# Side-chain swaps in a nanobody against a FeoC domain protein

The site posed a problem of mixed chemistry: a binder had to cover nonpolar helical surface while accommodating acidic and basic side chains that lay close together. The target was an HTH-type FeoC domain-containing transcriptional regulator from Chitinibacteraceae, and the binder was a nanobody (VHH).

Target sequence: MGLIELRDYLRDKGEVAAADIARHFGVQMSAVDQLAGEWVKRGKLAQSLPGGSCSKNGSGCSGCCSSPTGSFYRWLG

Starting nanobody: QVQLVESGGGLVQAGGSLRLSCAASGRTFSILSMGWFRQAPGKERDIVAAIDWSDGSTYYADSVKGRFTISRDNAKNTVYLQMNSLKPEDTAVYYCNAAVENRKTDDFEDSWGQGTQVTVSS

Modelled complex:
């Protein structure tokens, strides 16, 4: 998986978990985070942390914040 | 189009050193970054080290930090990986990678070397 291959994968998707990217390409999650970090630095990818996008109080999503999926990435480009 | 030519792999004893080289060639391109990945048998491919071509900043995987050094020669469009204090767990196929911009089309491409075997025996 290269920097450009990661871009091409993400540009056709909404938000994707780092763990799903790692599983798709068969790479370590550290490689995913490093390459995605290069796109974030360039302003082309948004990073969301687990739990940061969970629902507010009073809506039925109280359990969805407990995920060891790593960061979530969304292509901005 | 950009081609990567790797060299410098081989067999070395634990505690030894090797230097890998990867030269990018082609026309009308700008390098964004170059780096090294490795894949051991039965393991997923992982990043080893990378260098940003614009500011020269470097990245190292925790497993190689302090032992490996990535460097570049801008005149030759070449990246080097100096591997010191090698361990048997460093045994893998090492792949050179470059992310480049085609200056004619303003499009970006990945380029990969064919891979070079590094074997560390104890």
């Amino acid at each position: 998986m290269g920097l450009i291959e990661l871009r091409d994968y993400l540009r056709d998707k909404g938000e994707v978990a780092a763990a799903d990217i790692a599983r798709h390409f068969g790479v370590q999650m550290s490689a995913v985070d490093q390459l995605a970090g290069e796109w974030v630095k360039r302003g082309k990818l948004a990073q969301s942390l687990p739990g940061g996008s969970c629902s507010k109080n009073g809506s039925g999503c109280s359990g969805c914040c407990s995920s060891p999926t790593g960061s979530f990435y969304r292509w901005l480009g | 189009q950009v081609q990567l030519v790797e060299s410098g792999g081989g067999l070395v004893q634990a505690g030894g050193s090797l230097r890998l080289s990867c030269a990018a060639s082609g026309r009308t391109f700008s390098i964004l970054s170059m780096g090294w990945f490795r894949q051991a048998p039965g393991k997923e491919r992982d990043i080893v080290a990378a260098i940003d071509w614009s500011d020269g900043s470097t990245y190292y995987a925790d497993s190689v930090k302090g032992r490996f050094t990535i460097s570049r020669d801008n005149a030759k469009n070449t990246v080097y990986l100096q591997m010191n204090s090698l361990k048997p767990e460093d045994t893998a196929v090492y792949y050179c990678n470059a992310a480049v911009e085609n200056r004619k089309t303003d499009d970006f491409e990945d380029s990969w070397g064919q891979g070079t075997q590094v074997t560390v025996s104890s």

Residues were numbered sequentially along each chain, without an antibody numbering scheme. At the start, the nanobody's framework residues 44 to 47 lay against target G26, V27, Q28, S30, A31 and Q34. CDR2 faced the target helix bearing Q34, E38, K41 and R42, while CDR3 and framework W112 covered the target's N-terminal segment.

A script chose the swaps and applied them to the baseline, meaning the best design so far. Every structure, and every gain, loss or lack of change in binding, was estimated by computation rather than measured.

Trial 1. F108M replaced a CDR3 phenylalanine that rested against target I4 and W39. When it came to this swap, predicted binding improved, and the variant became the baseline. M108 kept the I4 contact but not the one with W39. Elsewhere, binder E44 gained contact with target Q28, and binder D107 lost its salt bridge to target R7. The flexible methionine may have fitted more easily than a rigid ring, but the contacts did not clearly explain the gain.

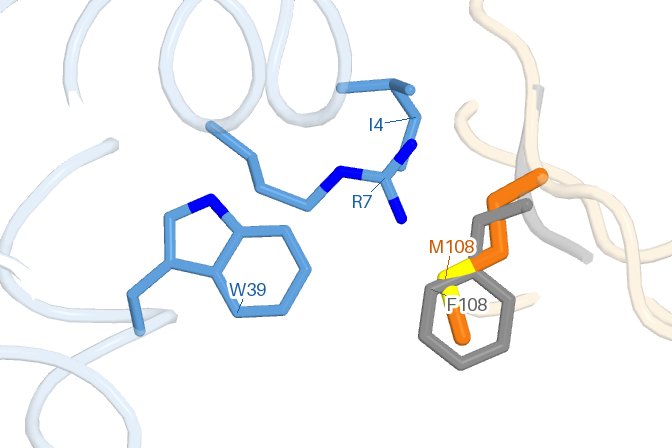
F108M near target I4, R7 and W39, with the old side chain in gray, the new one in orange and target residues in blue. Dashes in these pictures mark polar contacts in a single prediction; the description keeps to bonds found in a majority of the models.

Trial 2. Y59R in CDR2 was paired with E109Y in CDR3. Y59 had lain against target Q34, and E109 had only grazed target I4. Versus the baseline, this variant was predicted to be the stronger binder, and both swaps were carried forward. R59 lay along target Q34, G37 and E38, hydrogen-bonded to Q34 and the G37 backbone, and formed a salt bridge with E38. Y109 remained peripheral. Hydrogen bonds also appeared between the binder's L32 backbone and target R42, and between binder D46 and the target's A31 backbone. The contacts suggested a role for arginine's reach along the helix, but neither swap was tested alone.

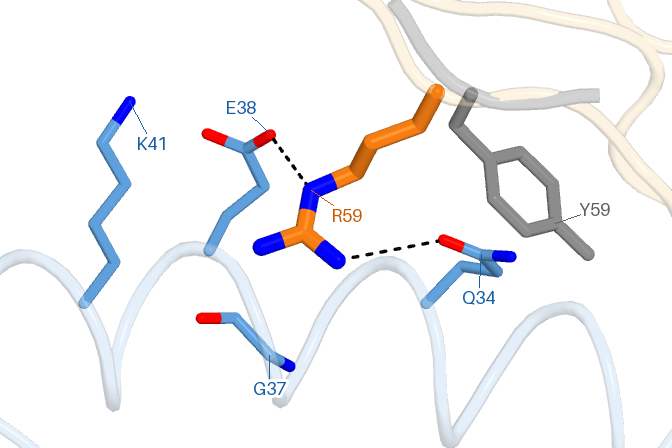
Y59R with target Q34, G37, E38 and K41.

Trial 3. R59Y and M108F restored two starting residues. In the baseline, R59 engaged target Q34, G37 and E38, and M108 touched target I4 and R7. For this pair, computed binding was lower, and the baseline stood. Y59 reached only Q34, F108 reached only I4, and the hydrogen bonds recently gained by binder L32 and D46 disappeared. Because Y109 was still present, it apparently could not make up for the two reversions.

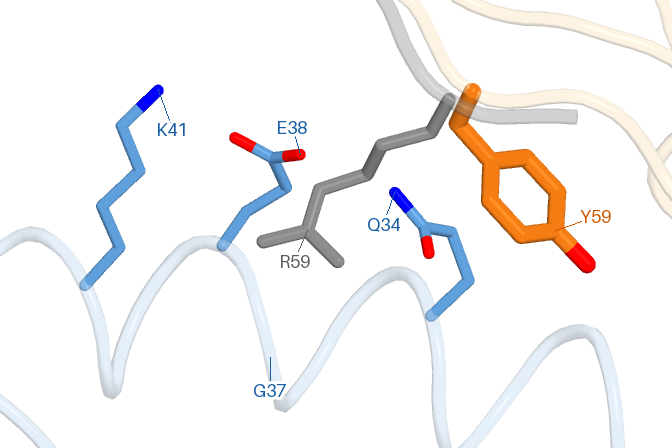
R59Y with target Q34, G37, E38 and K41.

Trial 4. S33F enlarged a CDR1 serine that had only marginal contact with target L3. The predicted consequence was strengthened binding, and the swap was kept. F33 settled against target L3, L35 and E38. The larger side chain probably helped by covering nonpolar surface that serine could scarcely reach.

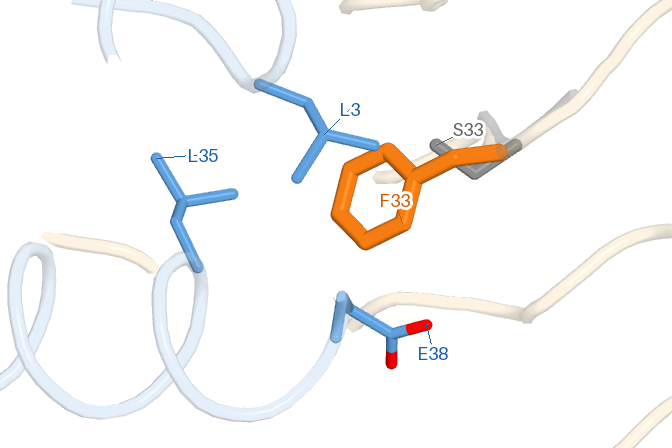
S33F beside target L3, L35 and E38.

Trial 5. R59T shortened the CDR2 residue that engaged target Q34, G37 and E38, and D110K reversed a charge in CDR3. D110 had sat against target G2 and I4 and hydrogen-bonded to the backbone of L3, I4 and E5, despite the nearby negative charge of E5. When it came to these swaps, modelled binding became far worse, and neither was kept. The variant could not be placed reliably on the target. Aspartate is well suited to the free backbone NH groups at the start of a helix, and lysine cannot accept their hydrogen bonds. That loss was a plausible cause, although it could not be separated from the effect of R59T.

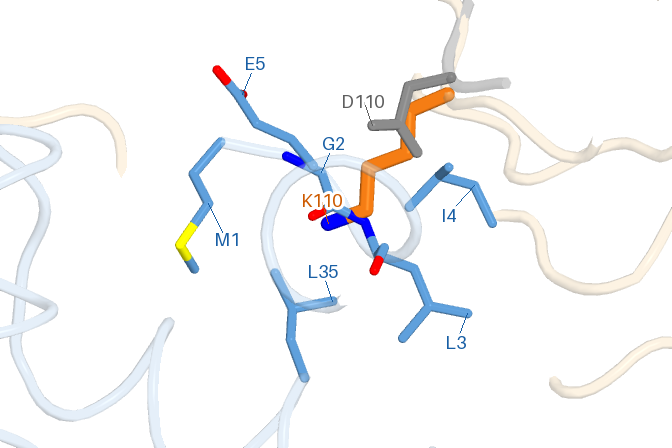
D110K laid onto the earlier design's pose, with target M1, G2, L3, I4, E5 and L35.

Trial 6. L32F in CDR1 was combined with D52H in CDR2. The L32 backbone had hydrogen-bonded to target R42, while D52 had formed salt bridges with target K41 and R42, close to the like-charged E38. Versus the baseline, the variant was expected to be a far weaker binder, and it was dropped. F32 leaned on target L3 and R42, H52 hydrogen-bonded to E38, and binder R59 lost its hold on target Q34. Removing the salt bridges without supplying another acid may have outweighed the new contacts, though the bulk of either ring could also have contributed.

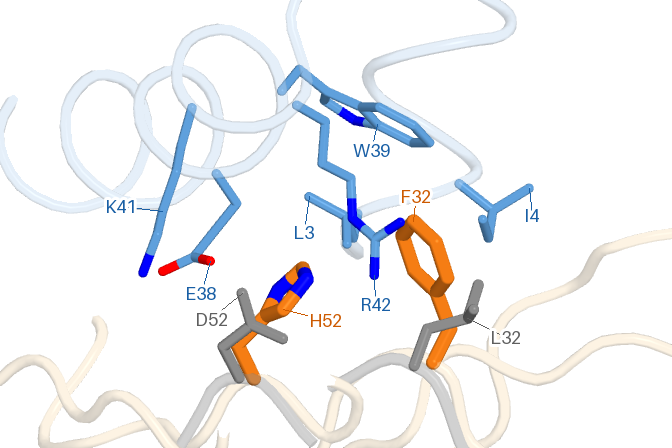
D52H and L32F among target L3, I4, E38, W39, K41 and R42.

Trial 7. D52S and R59W altered two CDR2 residues, the acid paired with target K41 and R42 and the arginine spanning target Q34, G37 and E38. For this combination, predicted binding was far lower, leaving the baseline unchanged. S52 hydrogen-bonded to E38 and K41, W59 lay against target S30 and Q34, and binder E44 lost contact with target Q28. Neither new residue could form a salt bridge, which probably suited this charged helix poorly, but their separate effects were unresolved.

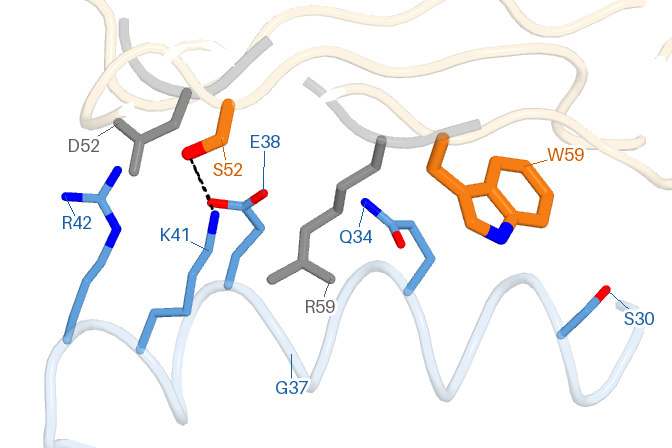
R59W and D52S with target S30, Q34, G37, E38, K41 and R42.

Trial 8. R59L alone replaced the arginine that had made polar and packing contacts across target Q34, G37 and E38. The computed consequence was roughly preserved binding, and R59 stayed in the baseline. L59 rested on Q34 and E38 without hydrogen bonds or a salt bridge. Arginine's charge therefore seemed dispensable. Packing that extended to E38, which arginine and leucine achieved but tyrosine and tryptophan did not, may have mattered more.

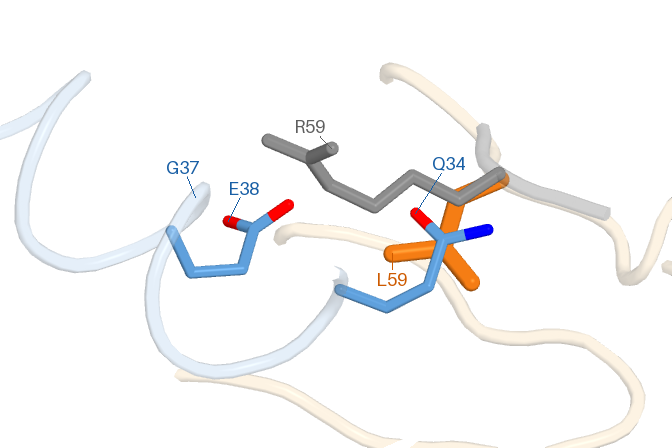
R59L beside target Q34, G37 and E38.

Trial 9. D110W changed only the CDR3 aspartate that bonded to the target backbone at L3, I4 and E5. With this swap, predicted binding became far worse, and D110 was retained. No dependable arrangement of the complex emerged. This single change showed the sensitivity of position 110, probably because a bulky indole could not cap the helix as a carboxylate did.

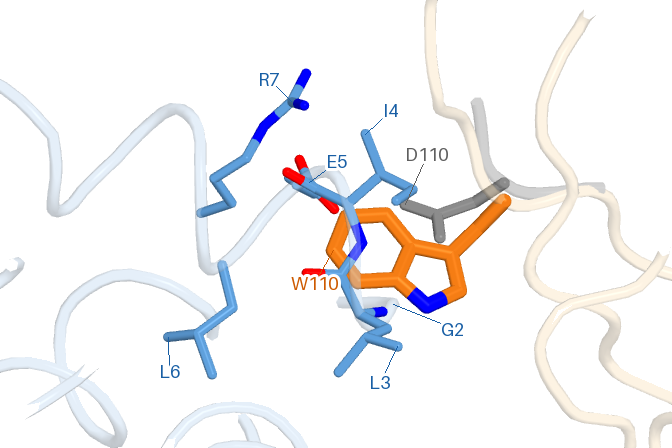
D110W laid onto the earlier design's pose, with target G2, L3, I4, E5, L6 and R7.

Trial 10. F33D put an acid in place of the CDR1 ring that covered target L3, L35 and E38. Versus the baseline, the variant was predicted to bind about equally well, and F33 was retained. D33 still touched L3 but brought a negative charge near E38. Binder D52 gained contact with E38, while binder R59 lost its hydrogen bond to target Q34 and its contacts with G37. These changes did not readily explain the tolerance. Reaching L3, which phenylalanine and aspartate both did better than serine, may have counted for more than aromatic character.

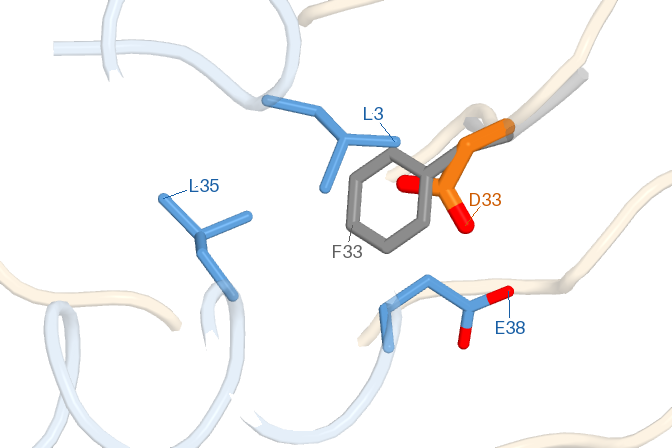
F33D beside target L3, L35 and E38.

Trial 11. L32D and D52N added an acid to CDR1 and removed one from CDR2. L32 had met target R42 through its backbone, and D52 had paired with target K41 and R42 while lying near E38. For this pair, modelled binding was higher, and both swaps entered the baseline. D32 formed a salt bridge with R42, and N52 hydrogen-bonded to E38. Binder E44 gained a backbone hydrogen bond to target Q28, while binder R59 let go of target Q34. Moving the charge plausibly relieved repulsion from E38 while leaving R42 an acidic partner, which trials 6 and 7 had not done. The benefit could be assigned only to the pair.

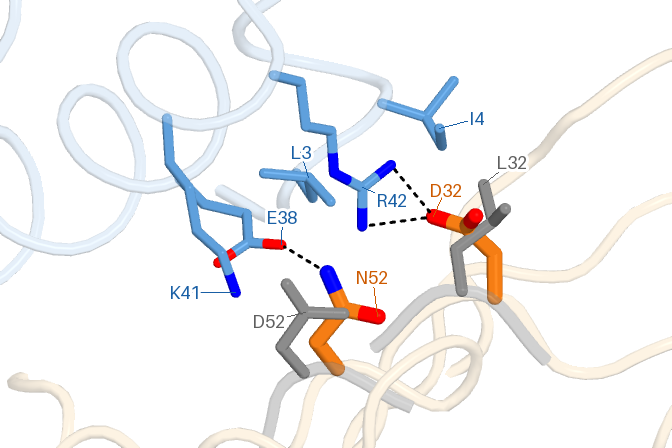
D52N and L32D among target L3, I4, E38, K41 and R42.

Trial 12. S57G removed a CDR2 side chain at a position that hydrogen-bonded to target K41. The expected consequence was essentially preserved binding, and the swap was not adopted. G57 only brushed K41. The hydrogen bond probably contributed little, perhaps because water could replace it.

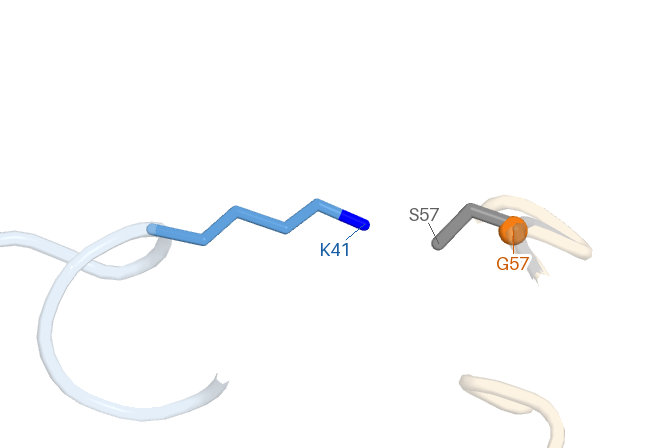
S57G next to target K41.

Trial 13. D110L placed a nonpolar side chain of similar shape where the CDR3 aspartate had bonded to the backbone of target L3, I4 and E5. When it came to this swap, computed binding became far worse, and the baseline stood. The modelling gave no trustworthy binding geometry. Leucine removed the like-charge pairing with E5 and added little bulk, so the loss of hydrogen-bond acceptors best explained the result. The same reason fitted lysine and tryptophan.

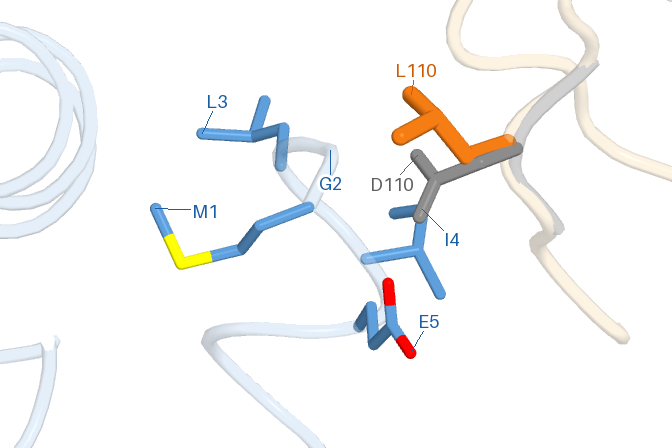
D110L laid onto the earlier design's pose, with target M1, G2, L3, I4 and E5.

Trial 14. D55Q in CDR2 accompanied Y109L in CDR3. D55 had formed a salt bridge with target K41, and Y109 had lain at the fringe of target I4. Versus the baseline, the variant was modelled as a comparable binder, and neither swap was carried forward. Q55 scarcely reached K41, and L109 stayed marginal. Binder I47 gained contact with target L35, while binder E44 lost its packing against target Q28. Unless opposing effects cancelled, neither this salt bridge nor the ring at position 109 seemed important.

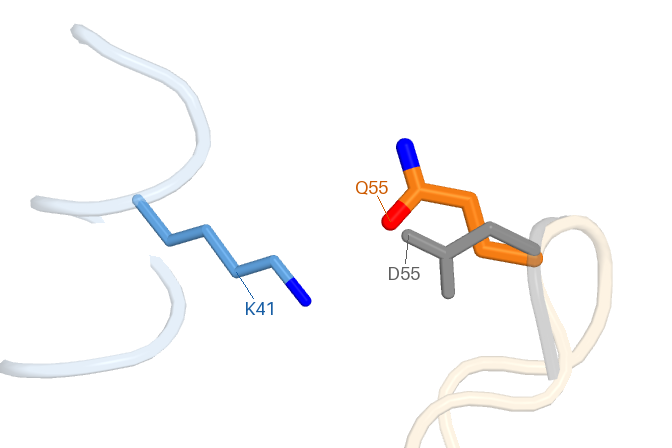
D55Q next to target K41.

Trial 15. A99R lengthened a small CDR3 residue tucked against target L3 and I4. For this swap, predicted binding was far lower, and A99 was kept. The nanobody no longer took up a well-defined position on the target. A long, charged side chain probably could not be accommodated where a methyl group had met nonpolar surface.

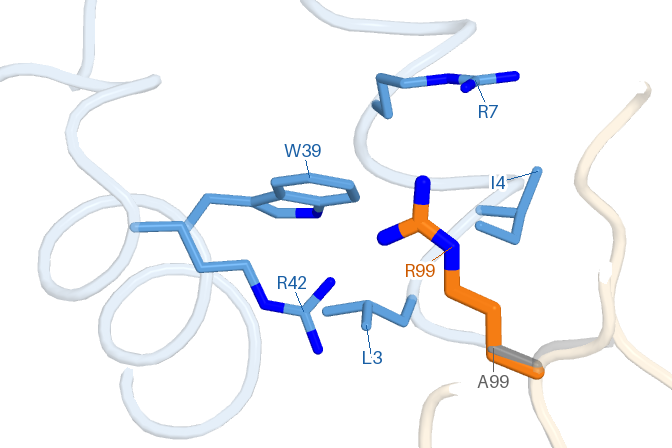
A99R laid onto the earlier design's pose, with target L3, I4, R7, W39 and R42.

Trial 16. S57A removed the hydroxyl from the CDR2 serine that hydrogen-bonded to target K41. The predicted consequence was largely unchanged binding, and S57 remained. A57 made only glancing contact with K41. Together with the glycine variant, this suggested that the hydrogen bond was optional.

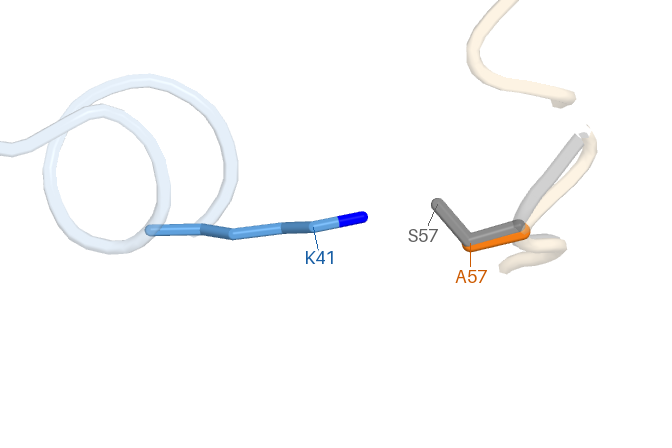
S57A next to target K41.

Trial 17. N97S and A99Y both lay in CDR3, where N97 had skimmed target G2 and A99 had rested on target L3 and I4. With these swaps, modelled binding became far worse, and both were discarded. S97 made no persistent target contact, whereas Y99 touched target L3, I4, W39 and R42. Binder R59 regained contact with target Q34, but packing was lost between binder M108 and target I4, and between binder E44 and target Q28. The tyrosine may have won its contacts by crowding the interface, in keeping with A99R, although N97S could not be excluded as a cause.

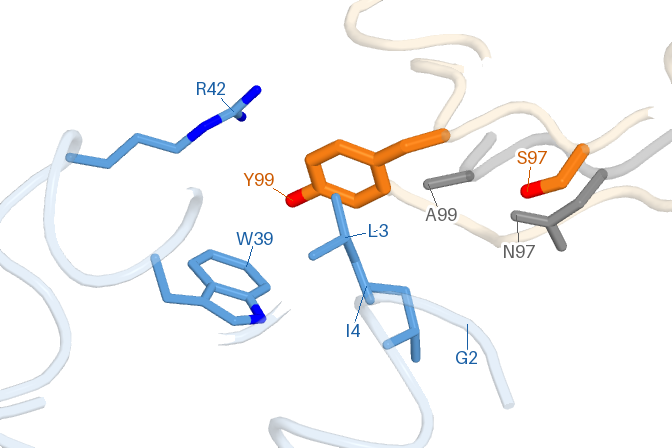
A99Y and N97S among target G2, L3, I4, W39 and R42.

The best design overall came from trial 11. It carried L32D, S33F, D52N, Y59R, F108M and E109Y, had a confidently modelled interface, and was predicted to bind far better than the starting nanobody.

Final nanobody: QVQLVESGGGLVQAGGSLRLSCAASGRTFSIDFMGWFRQAPGKERDIVAAINWSDGSTRYADSVKGRFTISRDNAKNTVYLQMNSLKPEDTAVYYCNAAVENRKTDDMYDSWGQGTQVTVSS

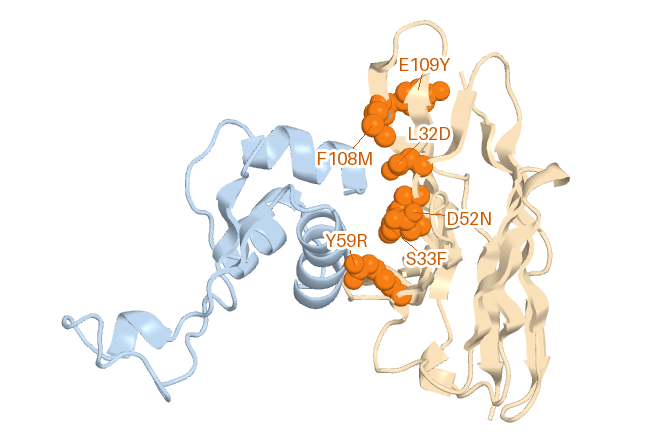
The whole final complex, with the target in pale blue, the binder in pale orange and the side chains that differ from the start as orange spheres.

The predictions most clearly favored keeping two binder residues at the start of the target's first helix: aspartate at 110, to accept backbone hydrogen bonds, and a small nonpolar residue at 99, against target L3 and I4. Nearby, they preferred methionine to phenylalanine at binder position 108, and a side chain at 33 that reached target L3. Framework residues 44 to 47 contacted the target between G26 and Q34 in both the starting and final designs, but were never varied.

Along the charged helix, the predictions favored an acid at binder position 32 for target R42, together with a neutral hydrogen-bonding residue at 52 for target E38. Either arginine or leucine served at binder position 59, while 55, 57 and 109 tolerated the swaps tried. The changes to avoid, as modelled, were replacing the carboxylate at 110, adding bulk at 99, and removing the acid at 52 without giving target R42 another partner.